# Side-chain recognition between an antibody Fv and ClpS

The target is the ATP-dependent Clp protease adapter protein ClpS from Actinomycetota.

Target sequence: MTTPVEQEWTQADAVGAELGAEDKPWQTLVWNDPVNLMGYVTYVFQKLFGYSKDQATKLMLDVHHKGRAIVSSGSKDKVEGDVAKLHAAGLWATMQRSS

Starting Fv, with heavy (HC) and light (LC) chains each numbered sequentially: VH: EVQLVESGGGLVQPGGSLRLSCAASGFTIRNYFMNWVRQAPGKGLEWVGEIGGTYPGGTTHYAESVKGRFTISRDDSKNSLYLQMNSLKTEDTAVYYCAREANDFEDDWNDEYGFDPWGQGTTVTVSS VL: DIVMTQTPLSLSVTPGQPASISCKSSQSLGKDDSNTFFNWVLQKPGQSPQRLIYEVSKRSSGVPDRFSGSGSGTDFTLKISRVEAEDVGVYYCMQNWGLATFGQGTKLEIK

A model of the two together, with the target as the first chain:
């Protein structure tokens, strides 16, 4: 029996976005949030996006020190899914079109 | 010392309801995925569901066998996790554990993952 | 669901002898080899489950070094170099890359 969370987290990330050169990818942003602990944010990046601890830590430090980080990119549908996963994990996330 | 303690188990008839509680100490549950796991008599471990962090609308996920009947919630002010069980079936008879999904933490950057700690469990018996 | 398959399901070992338990997952347990969301859980008789090994090979605090985990991809192994009486219990492999799932358990007994 397949659960929705398993499909959202493992399969979508593994396939990644193969975007054409004409499509500017959408970007997922995570914003600094004084409620969430740095260790939790790092873990969410590892669990949802498969980043190594070092990569996830670098992104988390960007969120903490620069106020935000781009944590994924891809098609509008992929990034909408990524934002939904981040909201489900309790993080403040938005999406934007890359310029 | 981090600790989880479940309570609220008991004997209930099929179709009845119970609410289980899981009190956490030594850490703040709002920054962890929290899980319920059950074990039927003589059987292995079966994941029941999870709840993510607290920022608005942290969501829950459930095993198909309990979806629609069980609801996980948290009360961060009481540092507690709950499992509301409705429409109980004899198949729901089990010991119910709560477990914290450990994550990387602290300025010494210890890499601790997996489910830790587990509670001691609380027994639910569903029978006529 | 990611299916976790353990072998053997039961193991009877003379004290002081080695033991080995295998677990196979139905898919990779991470995006690549950067993180592997694979764990071993031990349930001693009459006790609640406890984390034994996390991230394939890292021992929980207080776990003796006679326990070692290894593996990659979809194949994982728990080894006990010298089984002692206190090692009796049921060993579960577990993944939490997706929604958590457990193997069937391997009951370890002393003969």
């Amino acid at each position: 029996m397949t659960t929705p969370v398993e499909q959202e987290w493992t399969q979508a990330d593994a396939v990644g976005a193969e975007l054409g050169a004409e499509d500017k990818p959408w970007q997922t942003l995570v914003w600094n949030d004084p409620v969430n602990l740095m260790g939790y944010v790092t873990y969410v990046f590892q669990k949802l996006f498969g980043y190594s601890k070092d990569q996830a830590t670098k992104l988390m430090l960007d969120v903490h020190h620069k106020g935000r980080a781009i944590v994924s990119s891809g098609s509008k549908d992929k990034v909408e899914g990524d934002v939904a996963k981040l909201h489900a994990a309790g993080l403040w996330a938005t999406m934007q079109r890359s310029s | 010392e981090v600790q989880l303690v479940e309570s609220g188990g008991g004997l209930v008839q099929p179709g009845g309801s119970l609410r289980l509680s899981c009190a956490a100490s030594g850490f703040t549950i709002r920054n962890y995925f929290m899980n319920w796991v059950r074990q039927a008599p003589g059987k292995g471990l079966e994941w029941v569901g999870e709840i993510g962090g607290t920022y608005p609308g942290g969501t829950t996920h459930y095993a198909e066998s309990v979806k629609g009947r069980f609801t996980i919630s948290r009360d961060d002010s009481k540092n507690s996790l709950y499992l509301q069980m409705n429409s109980l079936k004899t198949e729901d008879t089990a010991v119910y554990y709560c477990a914290r999904e450990a994550n990387d933490f602290e300025d010494d950057w210890n890499d601790e993952y997996g489910f830790d700690p587990w509670g001691q469990g609380t027994t639910v018996t569903v029978s006529s | 669901d990611i299916v976790m398959t353990q072998t053997p399901l039961s193991l009877s070992v003379t004290p002081g002898q080695p033991a080995s338990i295998s677990c196979k997952s139905s898919q990779s347990l991470g995006k690549d080899d950067s993180n592997t969301f694979f764990n071993w859980v031990l349930q001693k008789p009459g006790q609640s489950p406890q984390r034994l090994i996390y991230e394939v090979s890292k021992r929980s605090s207080g776990v003796p070094d006679r326990f070692s985990g290894s593996g990659s991809g979809t194949d994982f192994t728990l080894k006990i170099s010298r089984v002692e009486a206190e090692d009796v219990g049921v060993y579960y492999c577990m993944q939490n890359w997706g929604l958590a799932t457990f193997g069937q358990g391997t009951k370890l007994e002393i003969k």

All structures and binding outcomes described here are computed predictions, and none has been measured.

## Around target Tyr43 and Lys47

The first design combines HC R30E with LC W97H. HC Arg30 grazes target Val35, while LC Trp97 lies against target Lys47 and Gly50. The predicted effect is negative, so the start remains the working design. No reliable pose emerges. Histidine may cover too little surface, but the charge reversal could also be responsible.

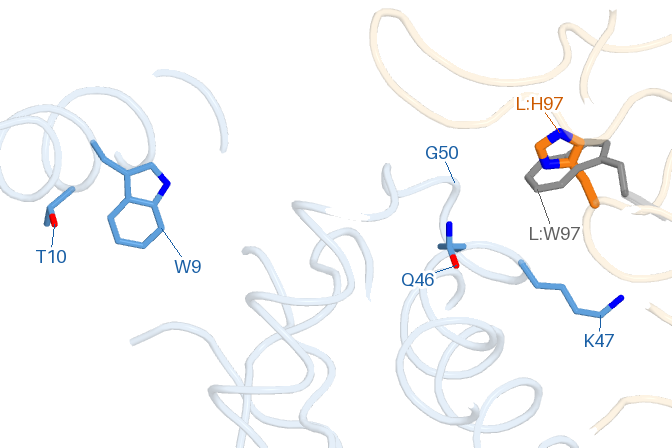
LC W97H near target Lys47 and Gly50, with the old side chain gray, the new one orange and target residues blue. These views use one predicted model apiece and draw its polar contacts as dashes; the discussion ignores those that don't recur across predictions.

Next come HC E50I and HC E101Y. HC Glu50 has no steady contact, whereas HC Glu101 hydrogen-bonds to target Tyr43 and forms a salt bridge with Lys47. The pair is expected to hurt. Its geometry is uncertain, but tyrosine cannot supply the negative charge that complements the lysine.

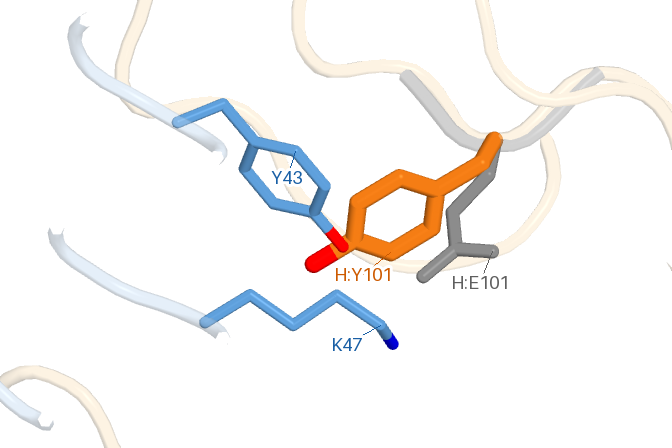
HC E101Y, overlaid on the earlier pose, with target Tyr43 and Lys47.

LC N35L and LC F37Y alter an asparagine that brushes target Gln46 and a phenylalanine resting on Tyr43, Gln46 and Lys47. The prediction is negative, with no dependable placement. The added hydroxyl may fit poorly, although this design cannot separate the mutations.

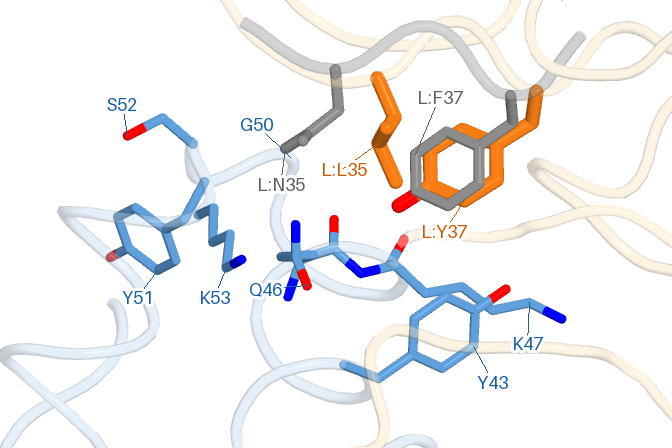
LC N35L and F37Y beside target Tyr43, Gln46 and Lys47.

HC G58L accompanies HC N103L. The glycine lightly touches target Ala88, and the asparagine sits against Tyr43. Together the leucines are expected to hurt. Their contacts are unresolved, and crowding where glycine stood is one possibility.

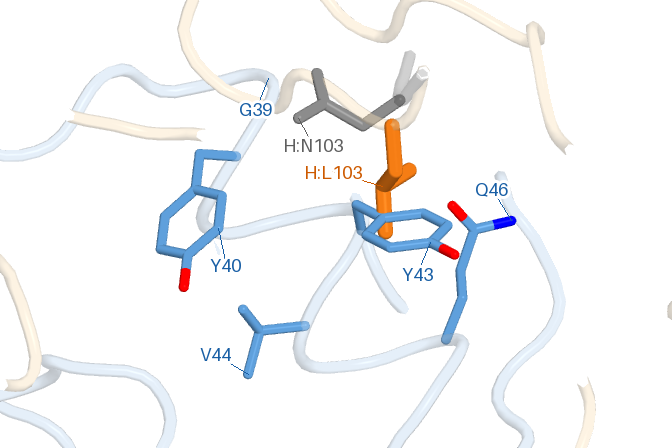
HC N103L, overlaid on the earlier pose, near target Gly39, Tyr40 and Tyr43.

HC E101V replaces the partner of target Tyr43 and Lys47, while LC K31L replaces a lysine lying along target Phe49 and Gly50. The predicted effect is negative and the pose unsettled. Both replacements of HC Glu101 remove its charge, a plausible shared cause, though neither is tested alone.

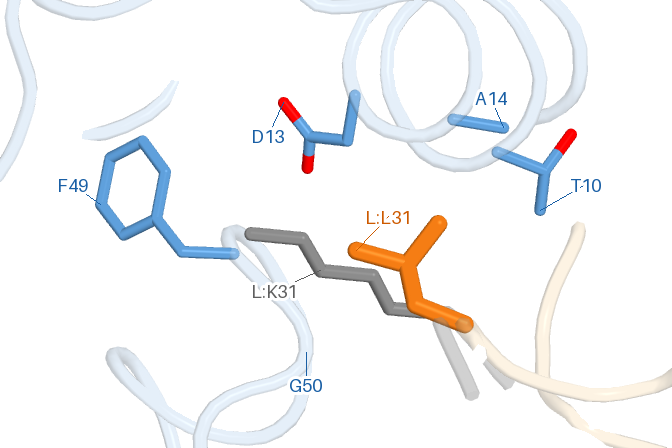
LC K31L, overlaid on the earlier pose, near target Phe49 and Gly50.

LC W97L changes only the tryptophan covering target Lys47 and Gly50. It is expected to hurt. No clear pose results, but leucine probably lacks the breadth of the indole ring.

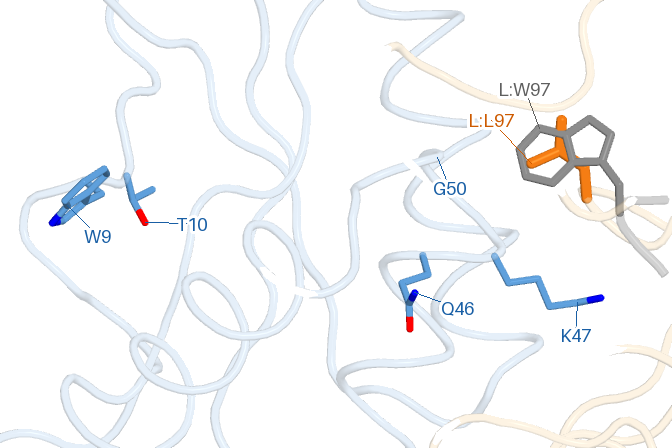
LC W97L beside target Gln46, Lys47 and Gly50.

The next design pairs LC W97L, at that same contact, with LC N35L, at the edge of target Gln46. The predicted effect is positive, and this becomes the working design. LC Leu35 meets target Tyr43, while LC Leu97 only grazes Lys47. HC Tyr55 gains contact with target Val35, and HC Tyr113 loses its hydrogen bond to Gln46.

Since LC W97L alone is unfavorable, the gain points to LC N35L, probably through nonpolar contact with the tyrosine ring. That also casts suspicion on LC F37Y in the earlier pair.

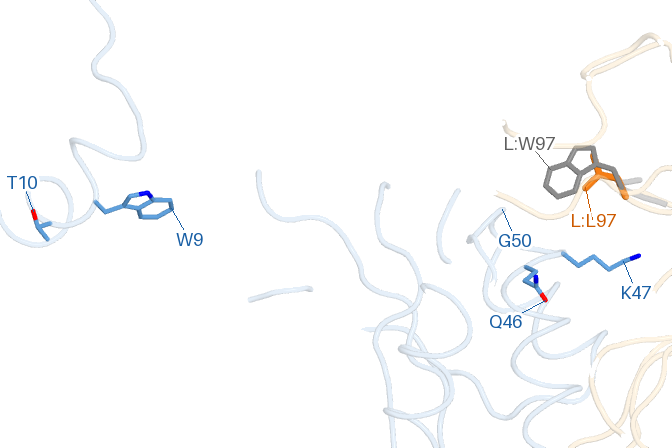
LC W97L in the paired design, with target Gln46, Lys47 and Gly50.

## The heavy-chain loops over target Tyr40 and Tyr43

HC A102I and HC N103T change neighbors that both touch target Tyr43, the alanine only faintly. The predicted effect is strongly negative. No trustworthy pose shows why, though adjacent β-branched residues might distort the loop.

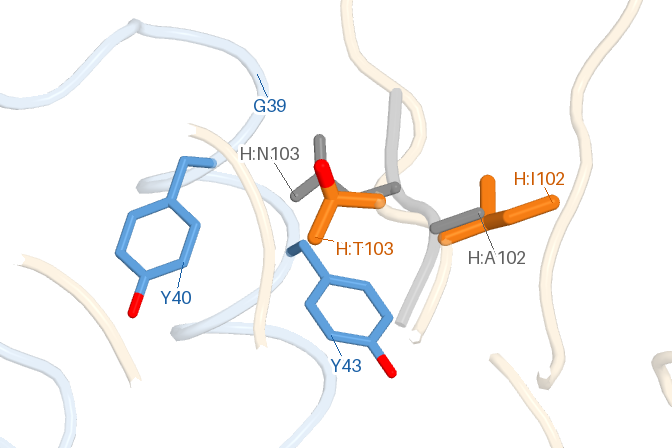
HC A102I and N103T near target Gly39, Tyr40 and Tyr43.

HC G53S comes with HC Y113K. The glycine backbone hydrogen-bonds to target Tyr40 and the Ala89 backbone, and the tyrosine leans on Tyr43. This design is expected to hurt considerably and cannot be placed with confidence. Serine may obstruct a close backbone approach, or lysine may substitute poorly for a ring.

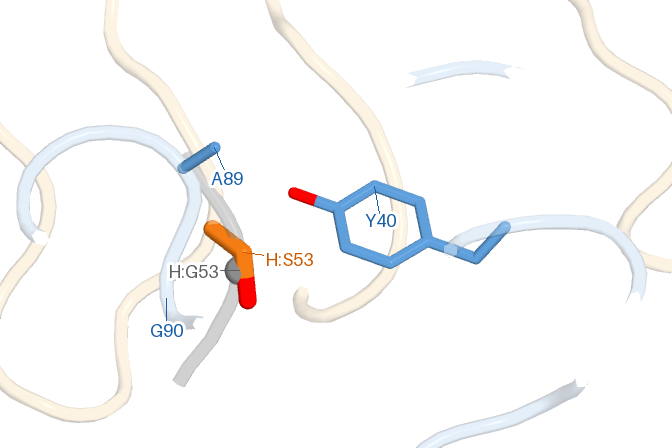
HC G53S beside target Tyr40, Ala89 and Gly90.

HC F33V and HC Y113W resize two aromatic residues. HC Phe33 spans target Tyr40, Tyr43, Lys47 and Ala89, and HC Tyr113 adjoins Tyr43. The prediction is sharply negative, leaving the contacts undefined. Valine probably cannot span that surface, although the bulkier tryptophan may contribute.

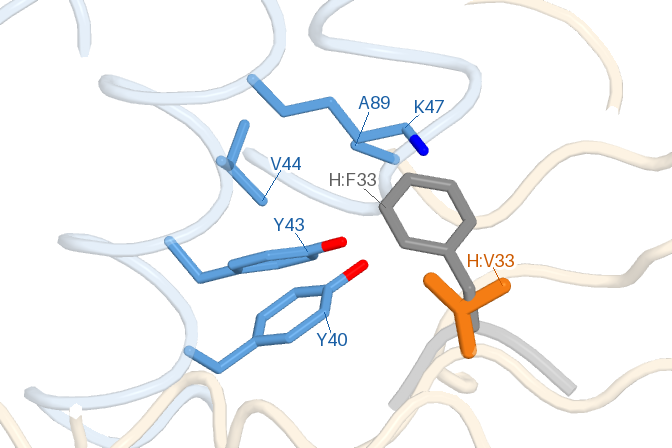
HC F33V, overlaid on the earlier pose, among target Tyr40, Tyr43, Lys47 and Ala89.

HC Y55F is paired with HC G58A. The tyrosine contacts target Asp33, Pro34 and Val35 and shares a backbone hydrogen bond with Leu91. The glycine skims target His87, Ala88 and Gly90. The predicted effect is roughly neutral, and neither mutation is kept.

HC Phe55 lies against target Asp33, Val35, Gly90 and Trp92, while HC Ala58 retains the glycine's light contacts. HC Asn31 gains a hydrogen bond to the target Leu37 backbone, but HC Pro56 loses its packing with Gly90 and HC Thr59 its hold on Ala88. These changes may offset one another.

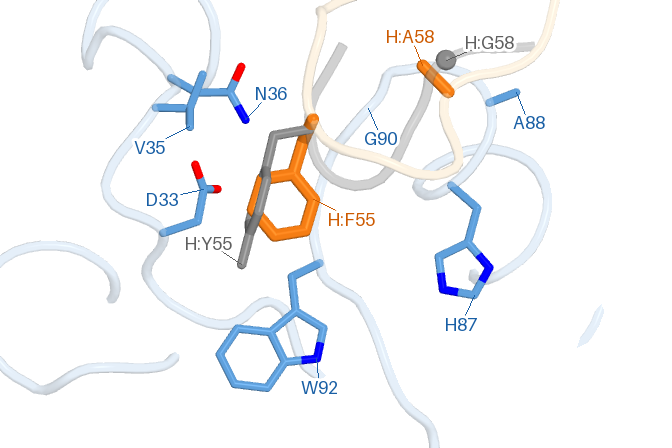
HC Y55F and G58A with target Asp33, Val35, Ala88, Gly90 and Trp92.

HC N103Y enlarges the asparagine lying against target Tyr43. It is expected to help and joins the working design. HC Tyr103 reaches across target Gly39, Tyr40 and Tyr43. The ring's broader coverage of this helix apparently outweighs losing the HC Tyr55 contact with target Val35 and the HC Asp111 salt bridge to Lys53.

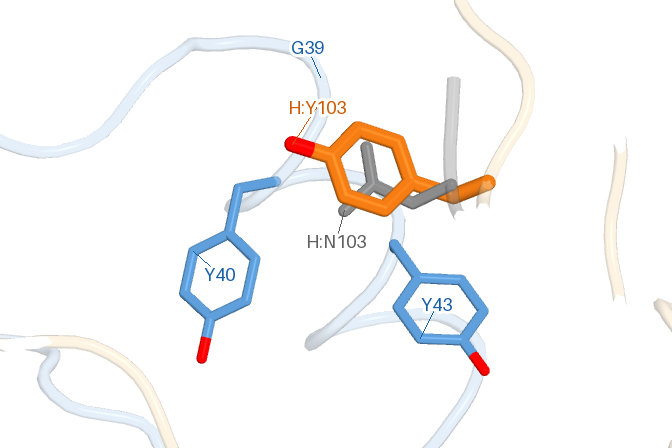
HC N103Y beside target Gly39, Tyr40 and Tyr43.

HC F33Y and LC S34D follow. The phenylalanine now nestles among target Tyr40, Tyr43, Val44, Lys47 and Ala89, while the serine brushes Gly50, Tyr51 and Ser52. A large negative effect is predicted, without a reliable pose. Burying either the hydroxyl or the new charge could be costly.

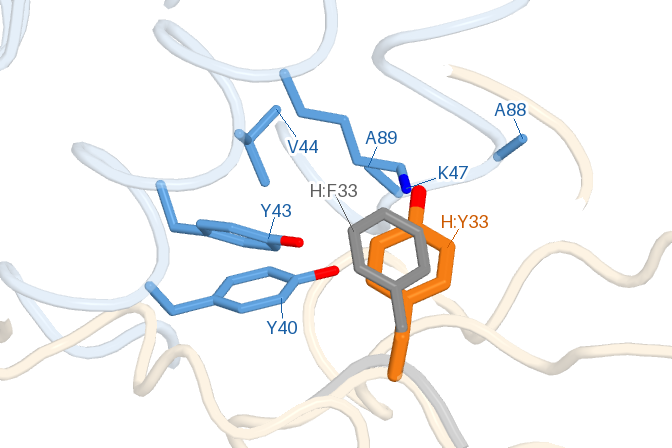
HC F33Y, overlaid on the earlier pose, among target Tyr40, Tyr43, Val44 and Lys47.

HC Y103E puts an acid in place of the ring covering target Gly39, Tyr40 and Tyr43. It is expected to hurt greatly. Glutamate still touches both tyrosines and hydrogen-bonds to the Tyr40 backbone, which suggests that a polar bond cannot repay the lost aromatic surface.

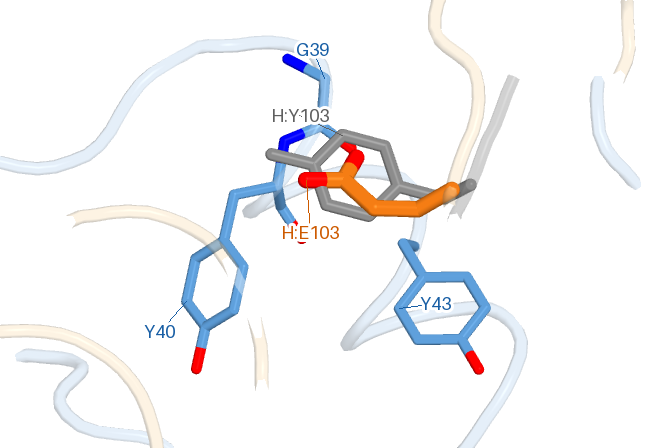
HC Y103E with target Gly39, Tyr40 and Tyr43.

## The flanks near target Ala88 and Gly50

HC P56H replaces a proline with no persistent target contact in the working design. The predicted effect is strongly negative and the pose indeterminate. Contacts do not explain this, though proline may maintain the loop's shape.

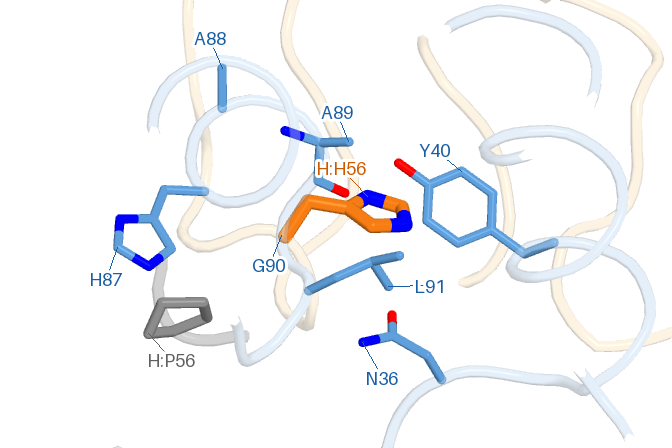
HC P56H, overlaid on the earlier pose, near target Ala88, Ala89 and Gly90.

HC G58R and HC Y113E introduce charges at a glycine skirting target His87, Ala88 and Gly90 and a tyrosine resting on Tyr43. They are expected to hurt substantially. With no firm placement, crowding by arginine and loss of the ring both remain plausible causes.

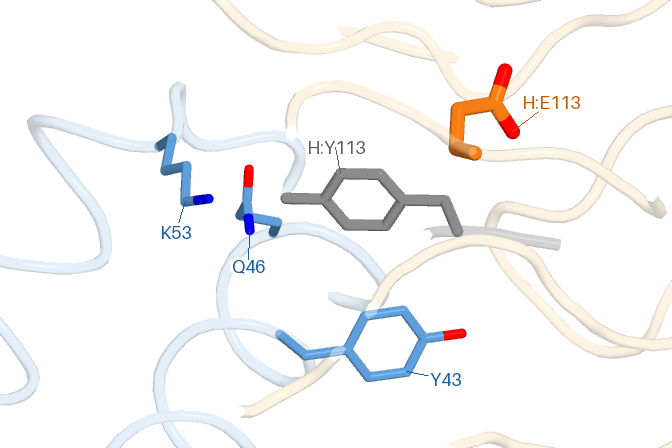
HC Y113E near target Tyr43, Gln46 and Lys53.

HC G52I is combined with LC L97W. The glycine lightly touches target Tyr40, Ala88 and Ala89, and the leucine just reaches Lys47. The predicted effect is strongly positive, and both mutations are kept.

The restored LC Trp97 covers target Lys47 and Gly50, while HC Ile52 only grazes Ala88. HC Thr54 gains contact with target Tyr40, LC Lys31 meets Phe49, and HC Tyr113 regains its hydrogen bond to Gln46. In exchange, HC Phe33 loses its packing with target Ala89, HC Gly53 its bond to Tyr40, and LC Leu35 its packing with Tyr43. A benefit from tryptophan agrees with the lone LC W97L result, but isoleucine may also reposition its loop, and their shares cannot be separated.

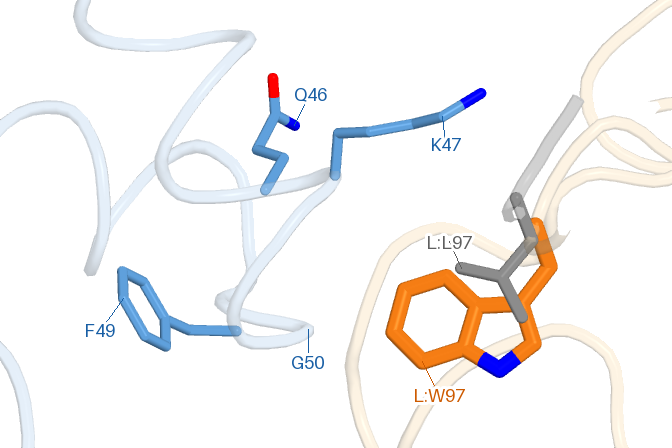
LC L97W beside target Gln46, Lys47, Phe49 and Gly50.

## The interface as a whole

This last design is the best overall, with predicted binding far better than the start. It carries HC G52I, HC N103Y and LC N35L.

Final sequence: VH: EVQLVESGGGLVQPGGSLRLSCAASGFTIRNYFMNWVRQAPGKGLEWVGEIIGTYPGGTTHYAESVKGRFTISRDDSKNSLYLQMNSLKTEDTAVYYCAREAYDFEDDWNDEYGFDPWGQGTTVTVSS VL: DIVMTQTPLSLSVTPGQPASISCKSSQSLGKDDSLTFFNWVLQKPGQSPQRLIYEVSKRSSGVPDRFSGSGSGTDFTLKISRVEAEDVGVYYCMQNWGLATFGQGTKLEIK

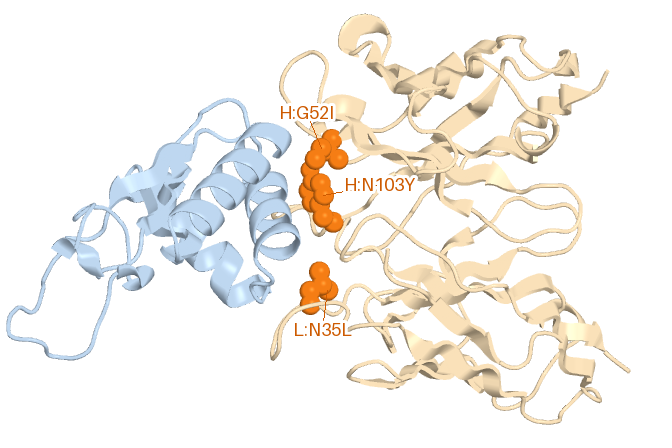
The final complex, with ClpS pale blue, the Fv pale orange and side chains that differ from the start as orange spheres.

The predictions favor aromatic coverage of the target helix bearing Tyr40, Tyr43 and Lys47. Single mutations support tyrosine at HC 103 and tryptophan at LC 97. HC Phe33, HC Tyr113 and LC Phe37 complete this surface, though their evidence comes from contacts and paired mutations. Leucine is favored at LC 35, at least alongside LC Leu97, and isoleucine is accommodated at HC 52.

The modelled interface also pairs acids with target lysines, HC Glu101 with Lys47 and HC Asp104 with Lys53, while HC Glu101 and LC Asn96 hydrogen-bond to Tyr43. The predictions favor preserving these polar partners and HC Pro56. They disfavor an acid at HC 103 and, less certainly, large residues at HC 58, added hydroxyls on HC Phe33 or LC Phe37, and trading the central rings for small or charged side chains.